Scientist: The target is a helix-turn-helix domain-containing protein from Burkholderiales, possibly just one domain of it: MFHTVDESAARLRLHPKTVLRFIREGKLRATRVGRAYRILDADLAAFAQTEPAAPVPRAVRVTSIVDIPDASQSLHQYLSRSLHAMASGRTSYVDPVRIDVTFDPGASQVKIIVAATPADTAVLMSSLEALLQQSGT

The starting design is a 65-residue minibinder: DSVRLRRDGRHLELRIEAPNGITFRRVAPVPGSDAELRELLRFFREYAESAAARSGAPVEFIDRN

The two are predicted to dock like this:
């Protein structure tokens, strides 16, 4: 079984840039496949035994709540697919991105709840505002 | 149309009511270190000021402690 740099960083409780540094320094064995590194589970486990288990402090998490009135089911589907795709590209084991997009047909309201770091929140909310402009909302 | 930044003891909350009826809220716990709090306030204030500039509404700061 192989792990990515992001998966390895999460498991080691290190920043991905720190894992990349260890790979470049030869402290963590990795195989380059195209533009990505693959870390064998056994090598990751062996590396974990030789390094201090000091966790990276968790960043403060921000909860963002957006309520959109006069919304359609089509808007709900559009925002849900778009935001979940963006969250999937940003989420990590260390700094997870959680997103929930719900539609209340009785109130014609879409509610979006995002839980993430400040940096990921800024990116996701900026993208949401752009999506709303494109939809004419 | 309002932009309100509030500190409510253990939480920092930003609430923006846009003219089109969309509401945006951001909530975070007040962190334990002054450095983290300063960064979080900067993050919230920057968004609040951007929203105020777009809407023309002033930013209201409310500190309940």
């Amino acid at each position: 079984m192989f792990h990515t740099v992001d998966e390895s960083a999460a498991r080691l409780r290190l920043h991905p840039k720190t894992v990349l540094r260890f790979i470049r320094e030869g402290k963590l064995r990795a195989t380059r496949v195209g533009r990505a590194y693959r870390i064998l589970d056994a090598d990751l486990a062996a590396f974990a035994q030789t390094e201090p288990a000091a966790p990276v402090p968790r960043a403060v998490r921000v909860t963002s709540i957006v309520d959109i009135p006069d919304a359609s089911q089509s808007l709900h589907q559009y925002l849900s697919r778009s935001l979940h795709a963006m969250a999937s590209g940003r989420t990590s084991y260390v700094d997870p991105v959680r997103i929930d997009v719900t539609f209340d047909p009785g109130a014609s309201q879409v509610k979006i709840i995002v839980a993430a770091t400040p940096a990921d929140t800024a990116v996701l909310m900026s993208s949401l505002e752009a999506l709303l402009q494109q939809s004419g909302t | 149309d309002s932009v309100r930044l509030r500190r409510d003891g253990r939480h920092l909350e930003l609430r923006i009511e846009a003219p089109n009826g969309i509401t945006f809220r951001r909530v975070a716990p007040v962190p334990g270190s002054d450095a983290e709090l300063r960064e979080l306030l900067r993050f919230f204030r920057e968004y609040a000021e951007s929203a105020a500039a777009r809407s023309g509404a002033p930013v209201e700061f409310i500190d309940r402690n």

Colleague: All the structures and binding outcomes we discuss are computed predictions, not measurements.

Scientist: The first trial is L40V, in the binder's first helix. What happens?

Colleague: It gives a predicted loss, so the starting sequence remains the working design. Both leucine and valine rest against target V60. Valine is a carbon shorter and less at home in a helix, so it may make the same contact less snugly.

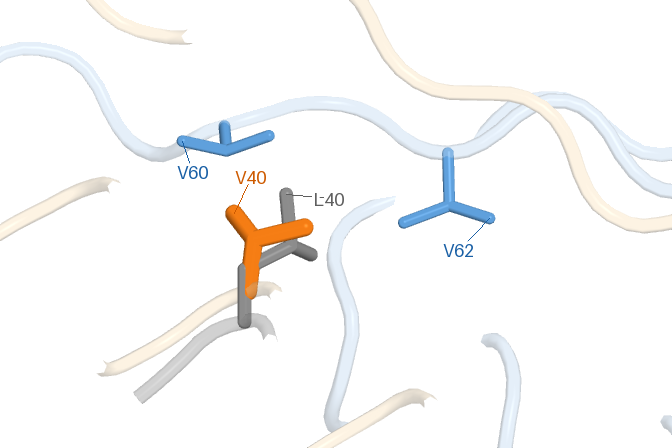
L40V beside target V60 and V62, with the old side chain in gray, the new one in orange and target residues in blue. Each close-up shows one of several predicted models, with close polar atoms joined by dashes; only those that persist from model to model count as bonds in the text.

Scientist: What about T23V/R26K/A28S, all in the binder's third strand?

Colleague: The predicted loss is large, and none is kept. Originally, binder T23 makes a backbone hydrogen bond to target D67, while binder R26 and A28 lie against target V62. The variant cannot be placed reliably on the target, and with three simultaneous edits, no single one can be blamed.

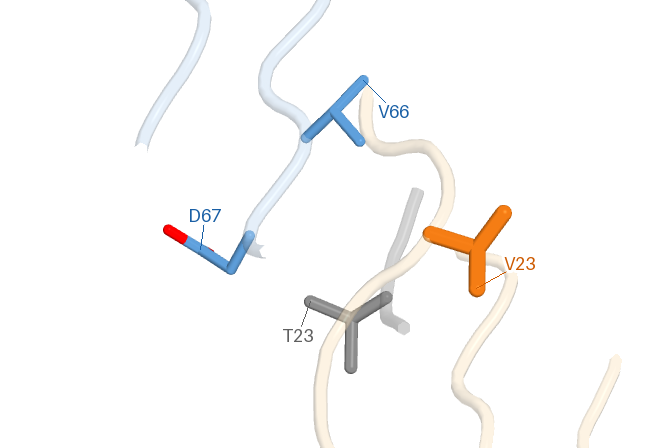
T23V near target V66 and D67, with the variant overlaid on the earlier pose.

Scientist: How does I22F fare, in the same strand?

Colleague: It brings a large predicted loss, so isoleucine stays. Binder I22 nestles against target I68, whereas the phenylalanine variant has no dependable bound arrangement. Both side chains are hydrophobic, which suggests that the ring's size or shape is the difficulty.

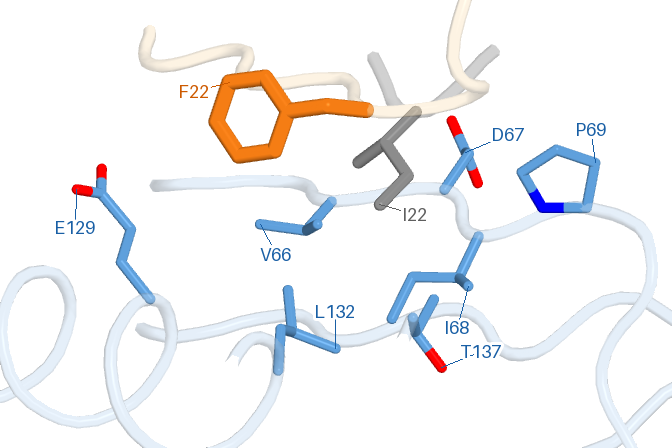
I22F superimposed on the earlier pose, among target V66, D67, I68, P69, E129, L132 and T137.

Scientist: And V27H, farther along that strand?

Colleague: Predicted binding is about the same, and the working design keeps valine. Either residue forms a backbone hydrogen bond with target T63. Histidine also leans against that threonine, but the extra contact brings no evident benefit.

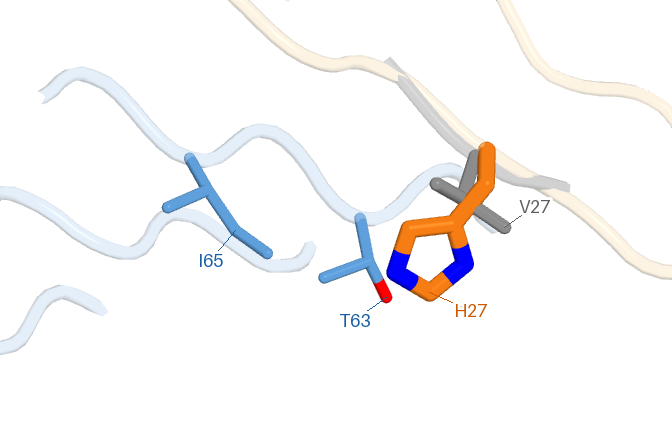
V27H with target T63 and I65.

Scientist: What does G21P do, early in the third strand?

Colleague: It causes a large predicted loss and is dropped. Binder G21 only grazes target D67 and P69, yet with proline the binder's placement becomes uncertain. Proline restricts the backbone and lacks an amide hydrogen, so it may distort the strand that pairs with the target.

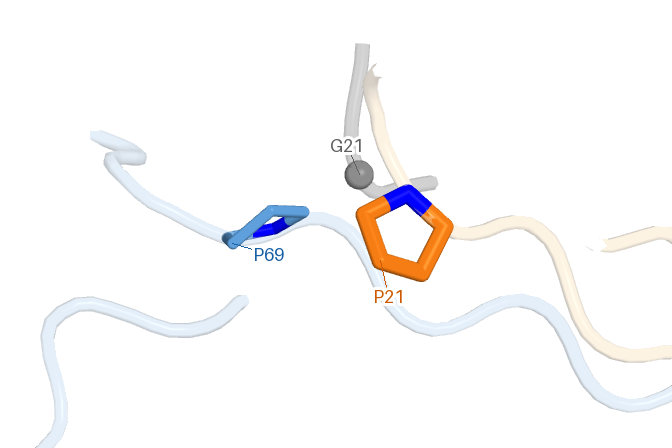
G21P near target P69, with the variant set onto the earlier pose.

Scientist: Back in the first helix, what comes of F44Y?

Colleague: A large predicted loss, leaving phenylalanine in place. Binder F44 touches target V62, and the tyrosine variant has no trustworthy docked position. Tyrosine adds only a hydroxyl, so perhaps this hydrophobic spot has neither room nor a hydrogen-bond partner for it.

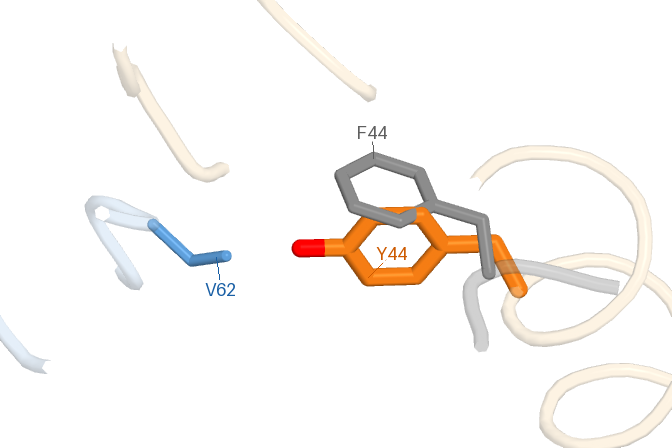
F44Y next to target V62.

Scientist: How about R25M, in the middle of the third strand?

Colleague: Arginine stays, because the predicted loss is large. Both residues lie against target I65 and hydrogen-bond to its backbone. Methionine removes a positive charge near target K111, and new contacts appear from binder F24 to target E129 and from binder R26 to target T121. All that looks harmless or helpful, so the contacts don't explain the result.

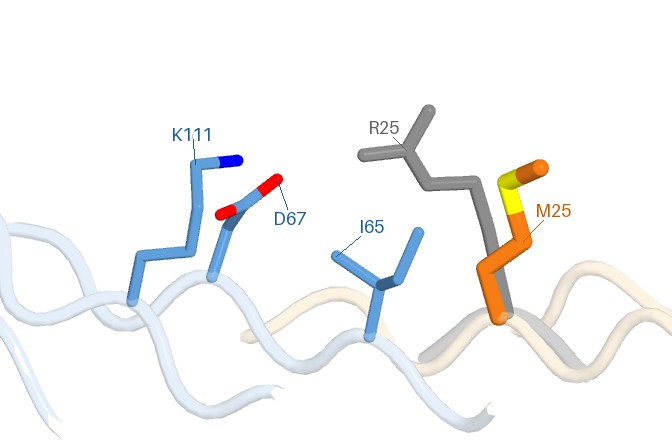
R25M alongside target I65, D67 and K111.

Scientist: And the neighboring edit, R26L?

Colleague: That is a predicted gain, and it enters the working design. Arginine contacts target V62; leucine keeps that contact and adds target S64. Binder Y47 also comes to rest on target M125. A compact, uncharged side chain probably fits this largely nonpolar patch better than a long, charged one.

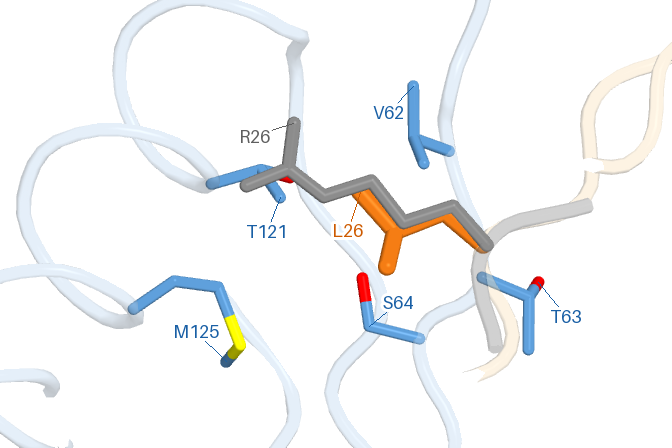
R26L among target V62, T63, S64, T121 and M125.

Scientist: With L26 in the binder, what does the helix edit L40R do?

Colleague: It produces a large predicted loss and is discarded. Leucine sits against target V60, but the arginine variant docks differently, with the new side chain hydrogen-bonding to target Q73. Taken with the valine result, this suggests that the position needs both leucine's shape and its hydrophobicity.

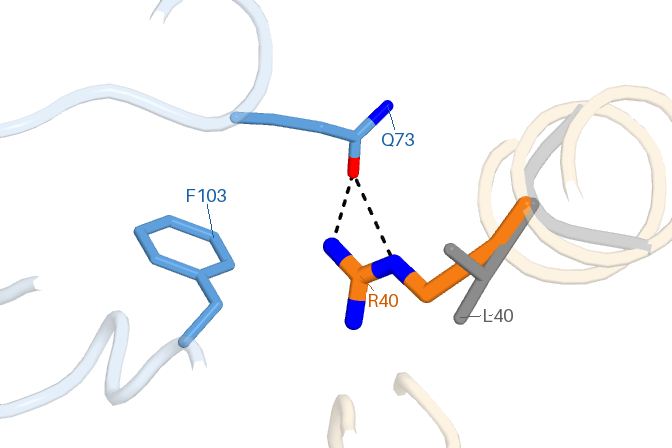
L40R with target Q73 and F103, the old binder overlaid on the new pose.

Scientist: What is the outcome of V27I, in the third strand?

Colleague: Essentially no predicted change, so valine remains. The hydrogen bond to target T63 persists. It joins backbone to backbone, which may be why valine, histidine and isoleucine serve about equally.

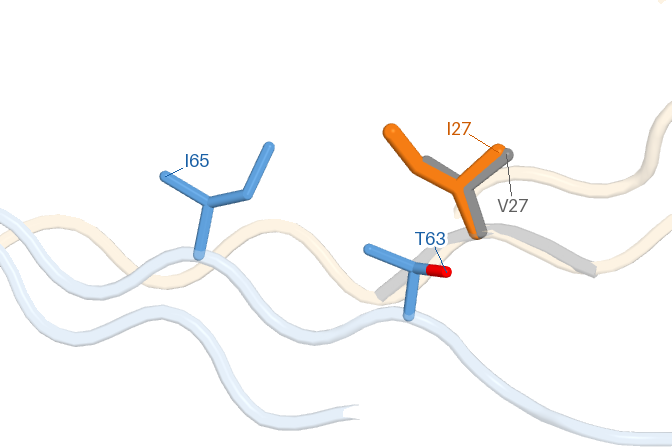
V27I beside target T63 and I65.

Scientist: A18R/T23I/Y47M alters the second strand, third strand and first helix, respectively. How does it do?

Colleague: Together they give a predicted gain, and all three are carried forward. Binder A18 has no consistent target contact, whereas R18 forms a salt bridge with target E129. Binder I23 retains threonine's backbone bond to target D67. At binder position 47, methionine gives up tyrosine's hydrogen bond to target E129, keeps the contact with target M125 and adds target A122. Binder F24 also gains contacts with target M125 and E129.

Plausibly, arginine satisfies the acidic side chain while flexible methionine fits the nonpolar part of the target helix, but this trial cannot separate their contributions.

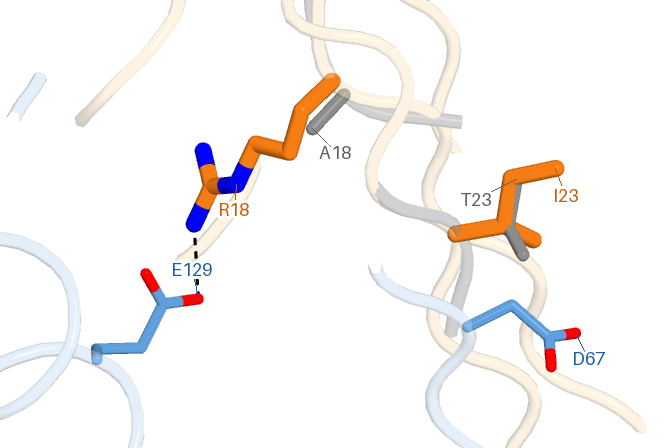
T23I and A18R with target D67 and E129.

Scientist: What if that third-strand position changes again, with I23F?

Colleague: The prediction holds roughly level, and isoleucine stays. Phenylalanine makes the same backbone bond to target D67, and its ring finds no additional partner. The backbone seems to do the work here.

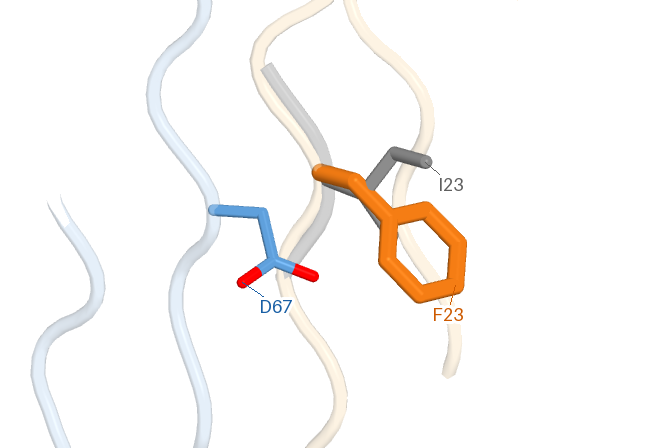
I23F next to target D67.

Scientist: And F61Y, in the binder's fourth strand?

Colleague: It makes little predicted difference and isn't adopted. Neither ring has a lasting contact with the target, so the added hydroxyl presumably has nothing to affect at the interface.

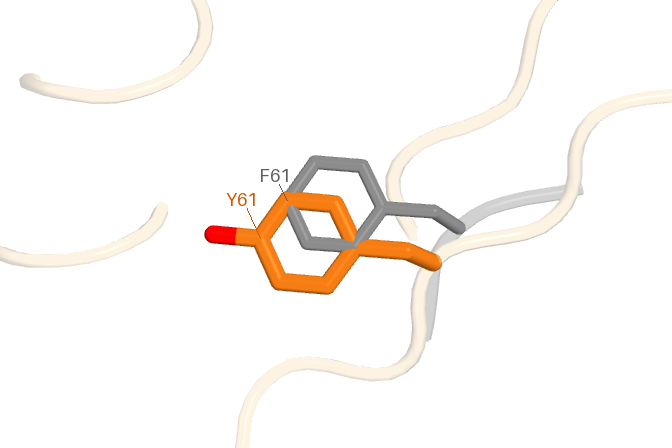
F61Y, with no target residue near enough to draw.

Scientist: What follows from P29D, late in the third strand?

Colleague: A predicted gain, so aspartate joins the working design. Proline rests on target V60, which aspartate merely brushes. Elsewhere, binder R25 picks up packing against target I65, binder L40 against target P118, and binder F44 against target V62. Meanwhile, binder A28 and F43 lose contact with target V62, and binder P31 with target V60. Aspartate makes no salt bridge, so the benefit may come from removing proline's constraint and letting the interface resettle.

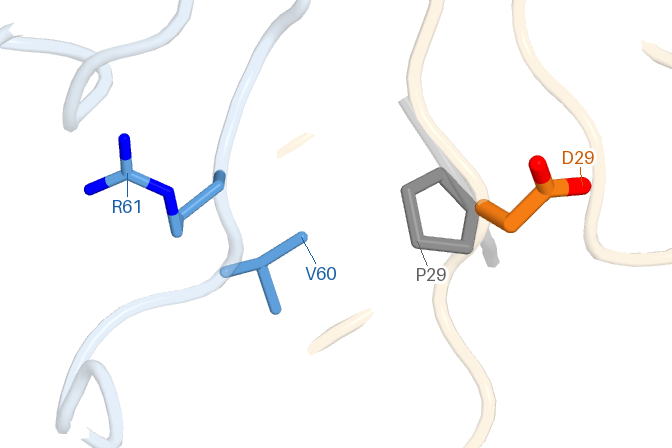
P29D near target V60 and R61.

Scientist: How does the strand edit V27I behave in this new background?

Colleague: Predicted binding hardly moves, and valine is retained. With either residue, the contact is the backbone bond to target T63, so the extra carbon still appears to add nothing.

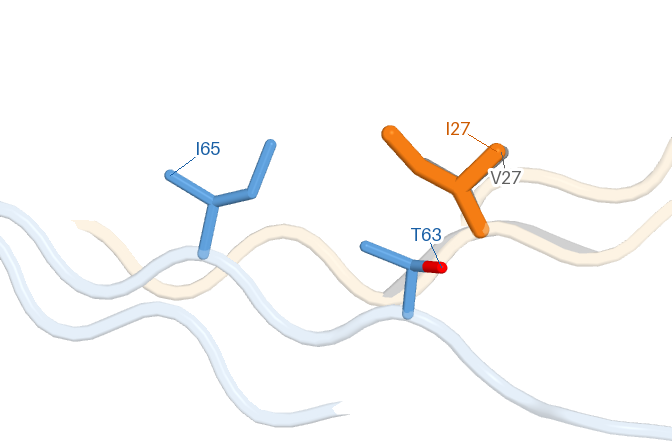
V27I in the updated design, with target T63 and I65.

Scientist: And F44I, in the first helix?

Colleague: The result is a large predicted loss, so phenylalanine stays. Its ring reaches target V62, while isoleucine has no stable target contact. Binder L26 also loses target V62 and S64, and binder L40 loses target P118. New contacts from binder A28 and F43 to target V62, and from binder E36 to target V60, evidently don't compensate. Given the tyrosine result too, an unsubstituted aromatic ring may be what supports the surrounding packing.

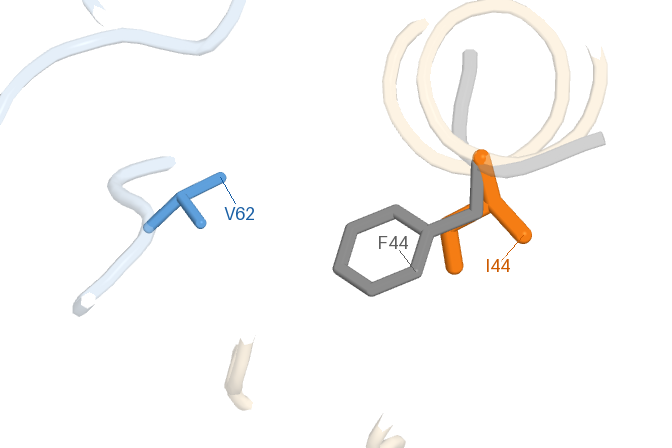
F44I beside target V62.

Scientist: Which design comes out best overall?

Colleague: The one carrying A18R/T23I/R26L/P29D/Y47M, a large predicted gain over the start with a confidently modelled interface: DSVRLRRDGRHLELRIERPNGIIFRLVADVPGSDAELRELLRFFREMAESAAARSGAPVEFIDRN

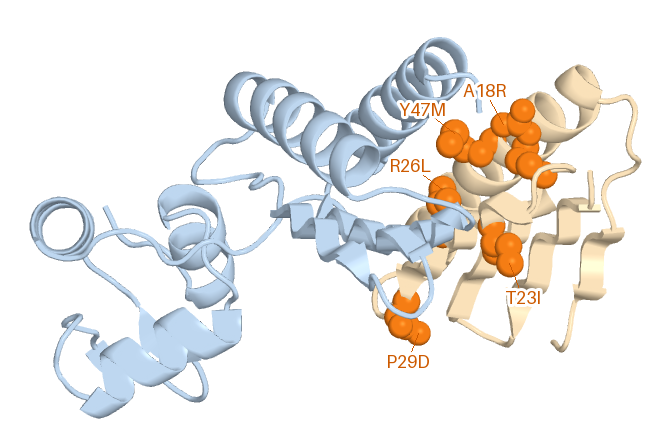
The whole final complex, with the target in pale blue, the binder in pale orange and side chains that differ from the start as orange spheres.

Scientist: So what does this target want from a binder?

Colleague: The predictions favor a strand that pairs with the target's own, through backbone bonds from binder positions 23, 25 and 27 to target D67, I65 and T63. Binder positions 23 and 27 accept some variety. Position 25 favors arginine over methionine; in the final model it forms a salt bridge with target D67, despite the nearby target K111.

Around that pairing, they favor hydrophobic side chains of particular shapes. On the strand, binder I22 meets target I68 and L132, binder F24 meets target V66, M125 and E129, and binder L26 meets target V62, S64 and T121. From the helix, binder L40 covers target V60 and P118, binder F44 touches target V62, and binder F43 and M47 together span target P118, T121, A122 and M125. Positive charge suits target E129, which pairs with binder R18 and R54.

The predictions also prefer aspartate to proline at binder position 29. They argue against proline at binder position 21, phenylalanine at 22, valine or arginine at 40, and tyrosine or isoleucine at 44.